The target was a bacterial Hpt domain-containing protein, named for the histidine phosphotransfer domain used in phosphorelay signalling. Its site was a largely helical surface where hydrophobic side chains lay among acidic and other polar ones. The binder was an 86-residue minibinder. All structures and binding effects described here were predicted by computation, and none was measured in a laboratory.

Target sequence: MSTWTPDDSLVPLDQDHLDVMTDGDREFAAELIEMYRIDTRQRLEILRTALDGMDWERVEREAHTIKGASSNVGTSLVRSVAFELEKLGHSASMDGAGQLLEQLIQEFARAEEALQAWLSRE

Starting binder sequence: SKEVLREIIELLVRALIGSAKVKRKFFPFVKDLVNELIEAIKKQDLDKIKEIANKIAEKIGPENPHIKLFFWLYDLLVEYTNAYNS

Predicted complex (target, then binder):
């Protein structure tokens, strides 16, 4: 029923970007990824509360931060959904915001699985 | 929390050190700035960190992926510092 979907070419994790960013330092990569997971989980809870309270400035701000963080670690689908939610926060629009948040949560779970798989490769 | 702040600080230092490709390519132009930045990070001097990081970004390009990563971690440091002190 939603009319928006992410670009079909996007993947849960841009592995080449993450390879370049971490440059073989597996301890750094693990710590960076754990910080991303902790921070993004916290912001997803803040987003849920912000949407319930129609705090559009906070919706925009939190989505913007998730977008930037995802850009850095290569979680491209999370970035794409976060960008759409950021735009709704900017326009103060309830149109589809709840569905976008649920999609963001789903893509973040997919990203976590991909990040863990990437960390487990030798 | 204080433990999260320590982890962010460690990641900031390692992001700079681990960017060996950046250091090699621009080493003569940024070496002293990198050393100053590391000292500012250790002191948690948020204004100084931002000032020096902007100078480095200006020299090697703000679109460089390591610069973008550094500023994301810096923004985390600022936000978590403000939450801890509030």
């Amino acid at each position: 029923m939603s009319t928006w979907t992410p670009d079909d070419s996007l993947v849960p994790l841009d592995q080449d970007h993450l390879d370049v960013m971490t440059d073989g330092d597996r301890e750094f990569a693990a710590e960076l990824i754990e910080m991303y997971r902790i921070d993004t989980r916290q912001r997803l809870e803040i987003l849920r509360t912000a949407l319930d309270g129609m705090d559009w400035e906070r919706v925009e701000r939190e989505a913007h931060t998730i977008k930037g963080a995802s850009s850095n670690v290569g979680t491209s689908l999370v970035r794409s959904v976060a960008f759409e939610l950021e735009k709704l926060g900017h326009s103060a629009s309830m149109d589809g915001a709840g569905q976008l948040l649920e999609q963001l949560i789903q893509e973040f779970a997919r990203a976590e699985e991909a990040l863990q798989a990437w960390l487990s490769r030798e | 929390s204080k433990e999260v702040l320590r982890e962010i600080i460690e990641l900031l230092v390692r992001a700079l050190i681990g960017s060996a490709k950046v250091k090699r390519k621009f080493f003569p132009f940024v070496k002293d700035l990198v050393n100053e930045l590391i000292e500012a990070i250790k002191k948690q001097d948020l204004d100084k960190i931002k000032e020096i990081a902007n100078k480095i970004a200006e020299k090697i390009g703000p679109e460089n992926p390591h610069i973008k990563l550094f500023f994301w971690l810096y923004d985390l440091l600022v936000e978590y510092t403000n939450a801890y002190n509030s």

At the start, the binder presented helices 1 and 4 to the target. From helix 1, Val4, Ile8, Leu11 and Ala15 covered a strip including the target's Phe28, Leu32 and Met35, while Arg14 formed salt bridges with its Asp25 and Glu31. From helix 4, Leu69, Trp72 and Leu76 made hydrophobic contacts, and Glu79 and Tyr80 made polar ones. Each trial edited the best binder so far, called the template.

## Trial 1: A15V+L16A+F26K

Set against the template, A15V+L16A+F26K had the advantage in predicted binding. Of these helix 1 positions, only 15 consistently touched the target, resting against its Phe28 both as alanine and as valine. The larger valine may have fitted the aromatic ring more snugly, but the credit could not be divided among edits made together. All three were carried forward in the new template.

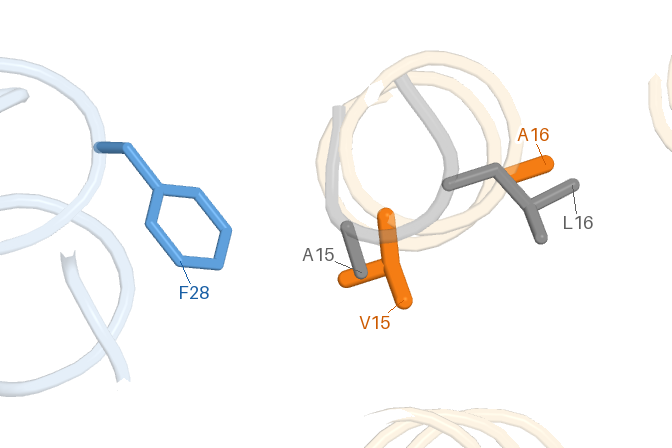
A15V and L16A are shown near the target's Phe28, with old side chains in gray, new ones in orange and target residues in blue. The close-ups each come from a single predicted structure, whose polar contacts are dashed; the discussion ignores those that don't recur across predictions.

## Trial 2: V4E+V30T+I41T

The V4E+V30T+I41T variant was predicted to engage the target less strongly than the template did. The binder's Val4, near the start of helix 1, had leaned on the target's Met35, whereas glutamate hydrogen-bonded to the target's Gln42 instead. An exposed hydrogen bond may have been poor compensation for a hydrophobic contact. Positions 30, in a loop, and 41, in helix 2, stayed off the target, though indirect effects were possible. The edits were dropped.

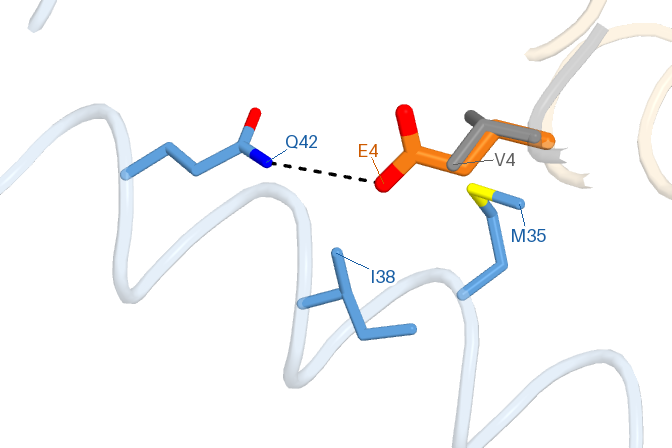
V4E is shown with the target's Met35, Ile38 and Gln42.

## Trial 3: V30T

With V30T alone, computed binding was essentially unaffected. Neither valine nor the similarly shaped threonine reached the target from this loop. That suggested the previous loss came from V4E, I41T or the combination of edits. The template stayed as it was.

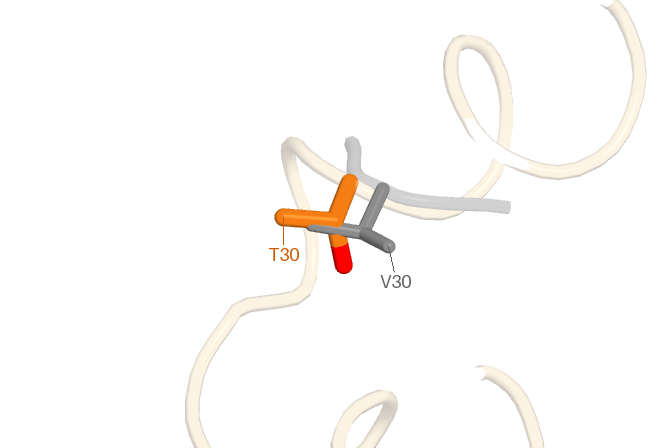
V30T is shown with no target residue close enough to be drawn.

## Trial 4: V4Y+L11R+P65F

Between V4Y+L11R+P65F and the template, the template had a large advantage in predicted binding. The binder's Leu11 had sat among the target's Phe28, Glu31, Leu32 and Met35. Arginine formed a salt bridge with Glu31 and lay along Glu34 and Met35, but left Phe28 and Leu32. Tyr4 added a hydrogen bond to the target's Asp39, and Phe65, in helix 4, spread over the target's Met21, Phe28 and neighbors, far beyond proline's reach.

The binder also moved, separating its Arg14 from the target's Asp25 and Phe28, and its Leu69 from Met21. The new contacts apparently did not repay this disturbance, and the variant was discarded.

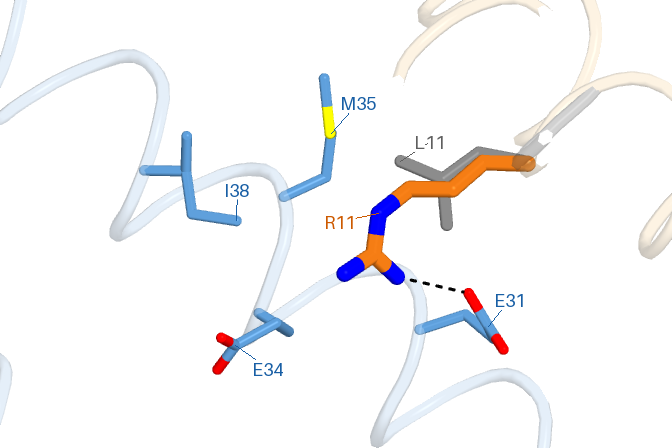
L11R is shown with the target's Glu31, Glu34, Met35 and Ile38, the old binder laid onto the new pose.

## Trial 5: L11F+P65L+E79Y

The L11F+P65L+E79Y variant engaged the target far less strongly than the template in the prediction. Phe11 kept leucine's neighbors, and Leu65 reached the target's His17. In helix 4, Tyr79 gave up glutamate's salt bridge with the target's Arg43 and only grazed that region. The binder's Val4 also lost the target's Met35, and its Leu69 lost Leu32. The missing charge pair or a bulky ring propping the surfaces apart could have been responsible. None of the edits was kept.

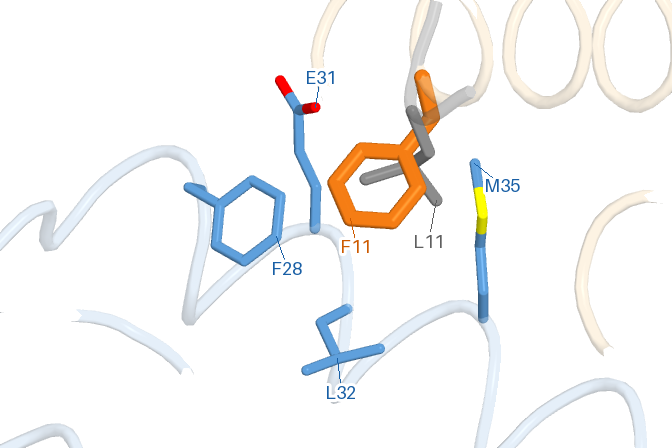
L11F is shown with the target's Phe28, Glu31, Leu32 and Met35.

## Trial 6: L11T

L11T sharply diminished predicted binding. Threonine still touched the target's Phe28 and Met35 but no longer reached Glu31 or Leu32, and the binder's Val4 again came off Met35. Gains elsewhere, including a salt bridge from the binder's Arg14 to the target's Glu27, did not compensate.

This single edit showed that position 11 mattered. Leucine probably offered the right size and shape for this mostly nonpolar hollow, which would also fit the results with charged arginine and bulky phenylalanine, although those came with other edits. Leu11 was retained.

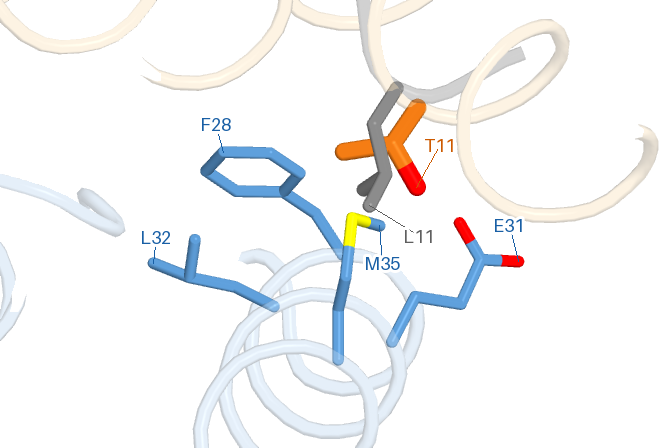
L11T is shown with the target's Phe28, Glu31, Leu32 and Met35.

## Trial 7: K23I

Compared with the template, K23I had a large advantage in predicted binding. Neither lysine nor isoleucine at this helix 1 position made lasting contact with the target, yet the binder settled into a different pose. Its Ile8 gained the target's Ile38, and its Leu12 gained Met35. Leu11 slid away from the target's Phe28 and Leu32 toward Glu34, while Val4 left Met35.

Direct contacts at position 23 could not explain the gain. Isoleucine may have changed the binder's internal packing and thus how helix 1 was presented. K23I was carried forward in the new template.

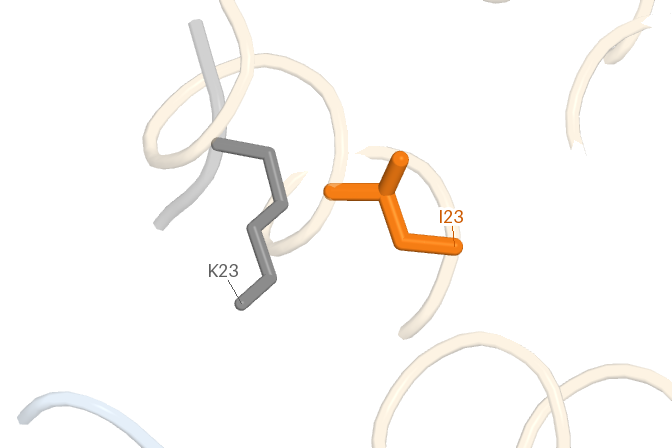
K23I is shown with the old binder laid onto the new pose and no target residue close enough to be drawn.

## Trial 8: K26E

The K26E variant was expected to engage the target about as strongly as the template. In the new pose, the binder's Lys26 hydrogen-bonded to the backbone of the target's Val20 and lay against Asp23. Glutamate lost these contacts and put a negative charge near Asp23. The tie suggested that this edge of the site contributed little, perhaps because water screened the charges. The edit was not adopted.

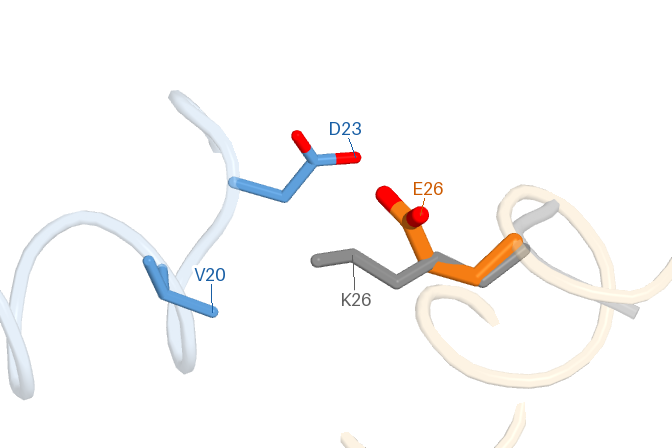
K26E is shown with the target's Val20 and Asp23.

## Trial 9: L73F+L76F+E79M

With L73F+L76F+E79M, all in helix 4, computed binding was greatly diminished. Phe73 met the target's Phe28 and Leu32, where leucine had only brushed Leu32. Phe76 kept the target's Asp39 but exchanged Met35 for Thr65, and Met79 lay against Arg43 without a salt bridge. The binder's Leu69 moved from Leu32 to Phe28, and Lys26 lost its hydrogen bond.

The larger rings may have crowded the interface. As in trial 5, a large predicted loss also accompanied removal of Glu79, though neither trial isolated it. The template was kept.

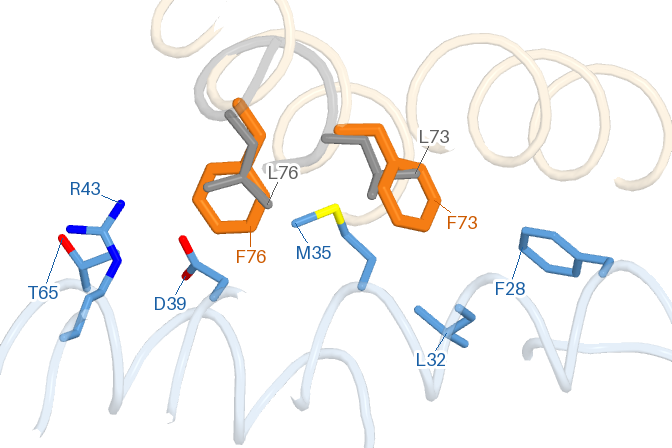
L76F and L73F are shown with the target's Phe28, Leu32, Met35, Asp39, Arg43 and Thr65.

## Trial 10: I8T+K68Q+Y84L

I8T+K68Q+Y84L and the template were roughly tied in predicted binding. Thr8 kept isoleucine's contact with the target's Met35 but lost Ile38, which suggested that the latter was dispensable. In helix 4, position 68 only skimmed the target's Asn72 as either lysine or glutamine, and position 84 remained off the interface. Nothing was carried forward.

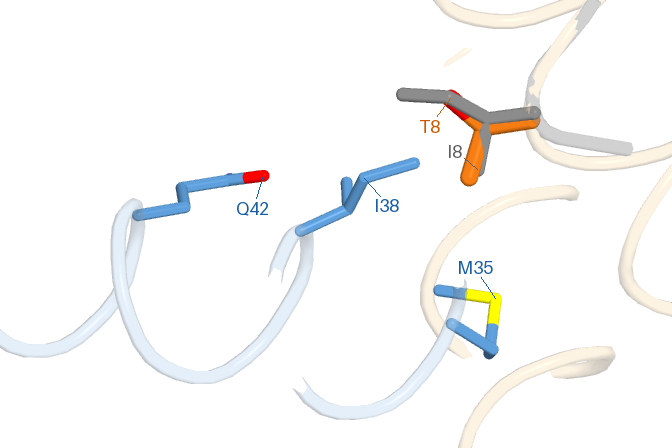
I8T is shown with the target's Met35, Ile38 and Gln42.

## Trial 11: P65A+H66F+F71I

The P65A+H66F+F71I variant was modelled as engaging the target about as well as the template. In helix 4, Ala65 preserved proline's contact with the target's Met21, Phe66 preserved histidine's with Val20 and Met21, and position 71 stayed clear of the target. Similar coverage of that hydrophobic patch plausibly explained the tie, despite the loss of the binder's Lys26 hydrogen bond. The template was unchanged.

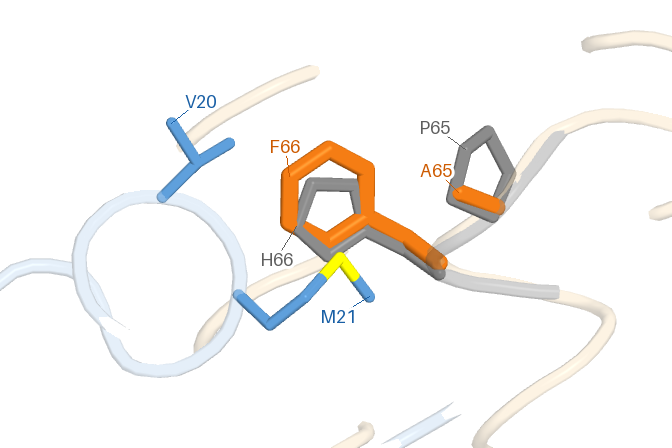
H66F and P65A are shown with the target's Val20 and Met21.

## Trial 12: G18M

G18M left predicted binding much the same. Glycine in helix 1 had scarcely met the target's Phe28, whereas methionine extended across Glu27, Phe28 and Glu31. Meanwhile the binder's Arg14 fitted less closely against Glu31, and Lys26 lost its hydrogen bond. Gains and losses may have cancelled, or the added surface may have been too exposed to help. Gly18 stayed.

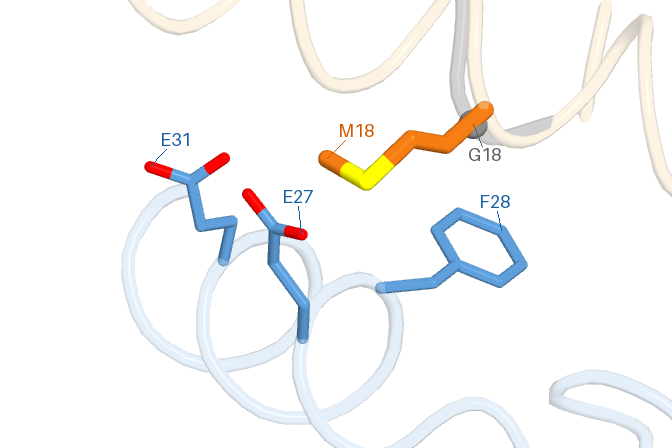
G18M is shown with the target's Glu27, Phe28 and Glu31.

## Trial 13: R14K

R14K against the template was about even in computed binding. Lysine still lay against the target's Glu31 from helix 1, but without arginine's salt bridge. That pair seemed to be worth little here, as is common for salt bridges open to water. The edit was not kept.

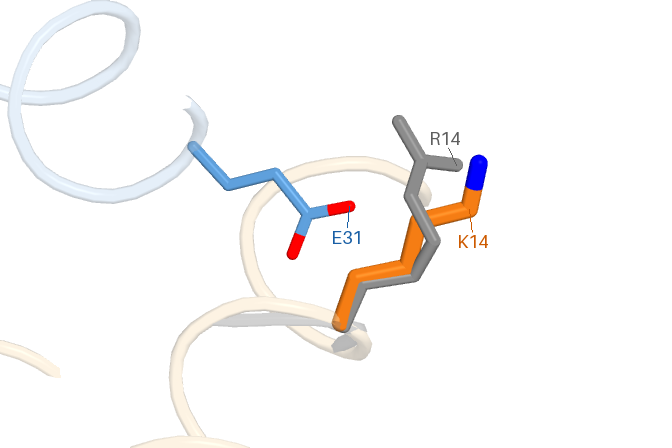
R14K is shown with the target's Glu31.

## Trial 14: H66F

The H66F variant was predicted to hold the target about as strongly as the template did. As in trial 11, phenylalanine covered the target's Val20 and Met21 in place of histidine, and the binder's Lys26 lost its hydrogen bond. Either ring apparently served, so histidine's polarity seemed unnecessary. His66 remained in the template.

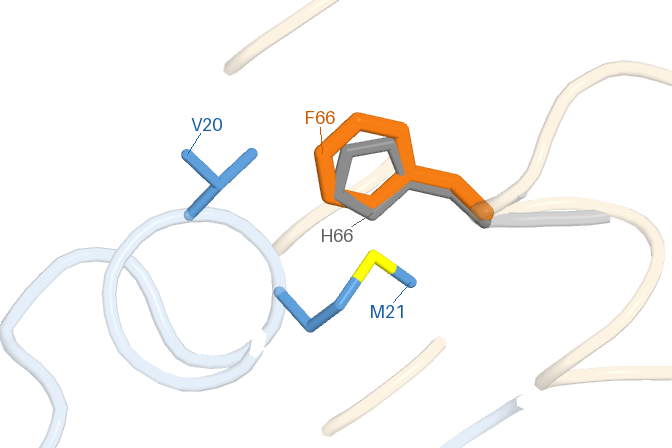
H66F is shown with the target's Val20 and Met21.

## Trial 15: V15A+H66F+D75E

Predicted binding was largely unaffected by V15A+H66F+D75E. The binder's Val15 had touched the target's Phe28, Glu31 and Leu32, while alanine reached only Glu31. Phe66 behaved as before, and position 75 in helix 4 stayed off the target.

The binder's Leu69 and Leu73 closed onto Phe28 and Leu32 respectively, perhaps making up for the smaller side chain. Its Trp72 lost the target's Val73, and contacts from Arg14 and Lys26 also slipped. Valine at 15 thus appeared nonessential in this pose. The edits were set aside.

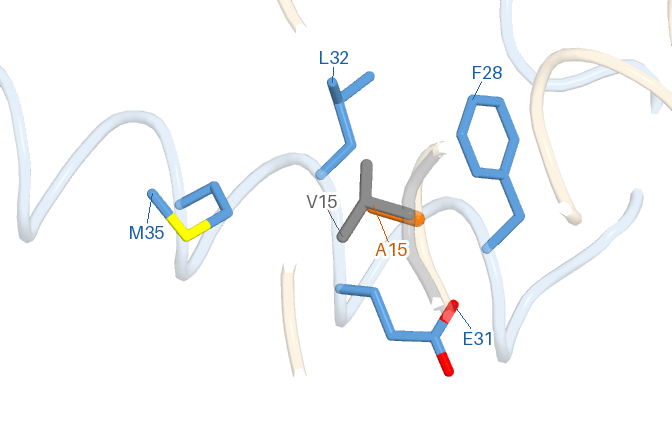
V15A is shown with the target's Phe28, Glu31, Leu32 and Met35.

## Trial 16: V15T

V15T and the template came out about level in predicted binding. Threonine, nearly the same shape as valine, kept the target's Phe28, Glu31 and Leu32 as neighbors, though the binder's Arg14 loosened against Glu31 and its Trp72 left Val73. Together with the alanine result, this suggested that position 15 accepted various small side chains. Val15 stayed.

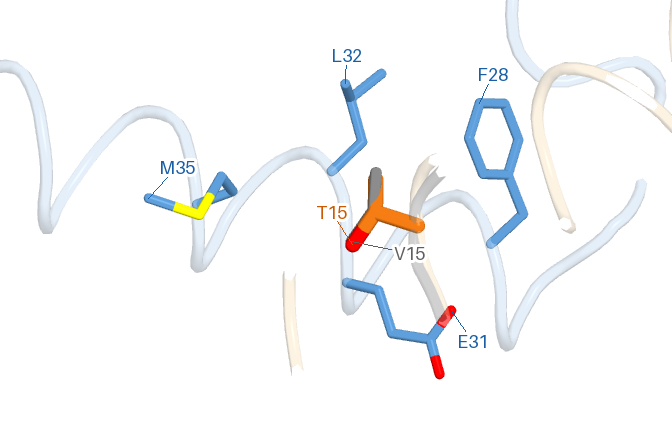
V15T is shown with the target's Phe28, Glu31, Leu32 and Met35.

## Trial 17: R14Y+V22T+K26E

The R14Y+V22T+K26E variant matched the template, more or less, in predicted engagement of the target. Along helix 1, Tyr14 lost the salt bridge and hardly reached the target's Glu31, Thr22 kept valine's contact with Phe28, and Glu26 again sat near Asp23. This agreed with the earlier signs that the charges at 14 and 26 mattered little. The edits were not adopted.

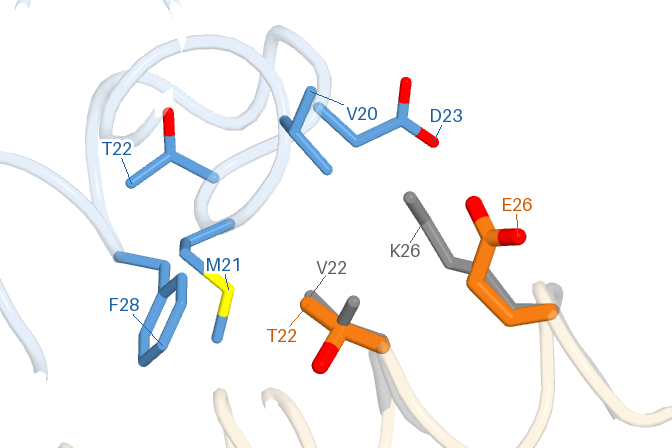
V22T and K26E are shown with the target's Val20, Met21, Thr22, Asp23 and Phe28.

## The final design

The best design was the template from trial 7, carrying A15V+L16A+K23I+F26K. It was predicted to bind far better than the starting binder, and its interface was modelled with confidence.

Final binder sequence: SKEVLREIIELLVRVAIGSAKVIRKKFPFVKDLVNELIEAIKKQDLDKIKEIANKIAEKIGPENPHIKLFFWLYDLLVEYTNAYNS

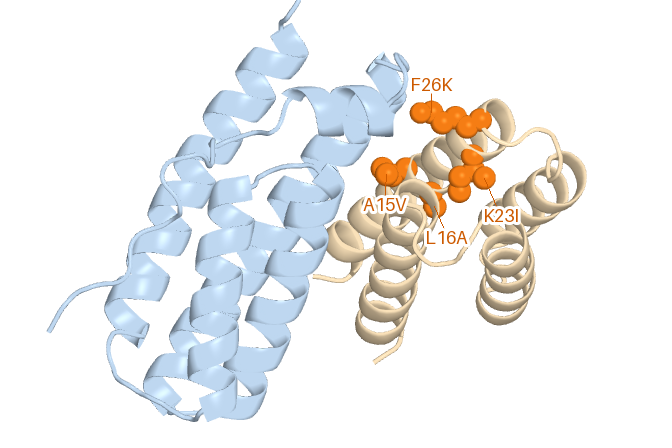
The whole final complex is shown with the target in pale blue, the binder in pale orange and the side chains that differ from the start as orange spheres.

## What this target wants

The predictions favored a binder that covered the target's Met21, Phe28, Leu32 and Met35 with well-fitted hydrophobic side chains. On helix 1, they favored leucine at 11, although its alternatives were tested only in the earlier pose, with Leu12 beside it on the target's Met35. They also favored isoleucine over lysine at 23, away from the interface.

On helix 4, the binder's Leu69, Trp72 and Leu76 supplied the hydrophobic contacts, Glu79 paired with the target's Arg43, and Tyr80 hydrogen-bonded to Asp39 and Gln42. Positions 69, 72 and 80 were never edited, so their importance rested on the modelled contacts alone. There was more freedom at the binder's position 15, which took small side chains, at 66, which took either ring tried, and at 14 and 26, where a positive charge was optional.

The predictions argued against shrinking Leu11 to threonine. Less certainly, because the edits came in groups, they disfavored a charged or aromatic residue at 11, larger rings at 73 and 76, and loss of the acid at 79. Adding contacts was not enough to improve predicted binding, and the largest gain came from an edit that reseated the binder without itself touching the target.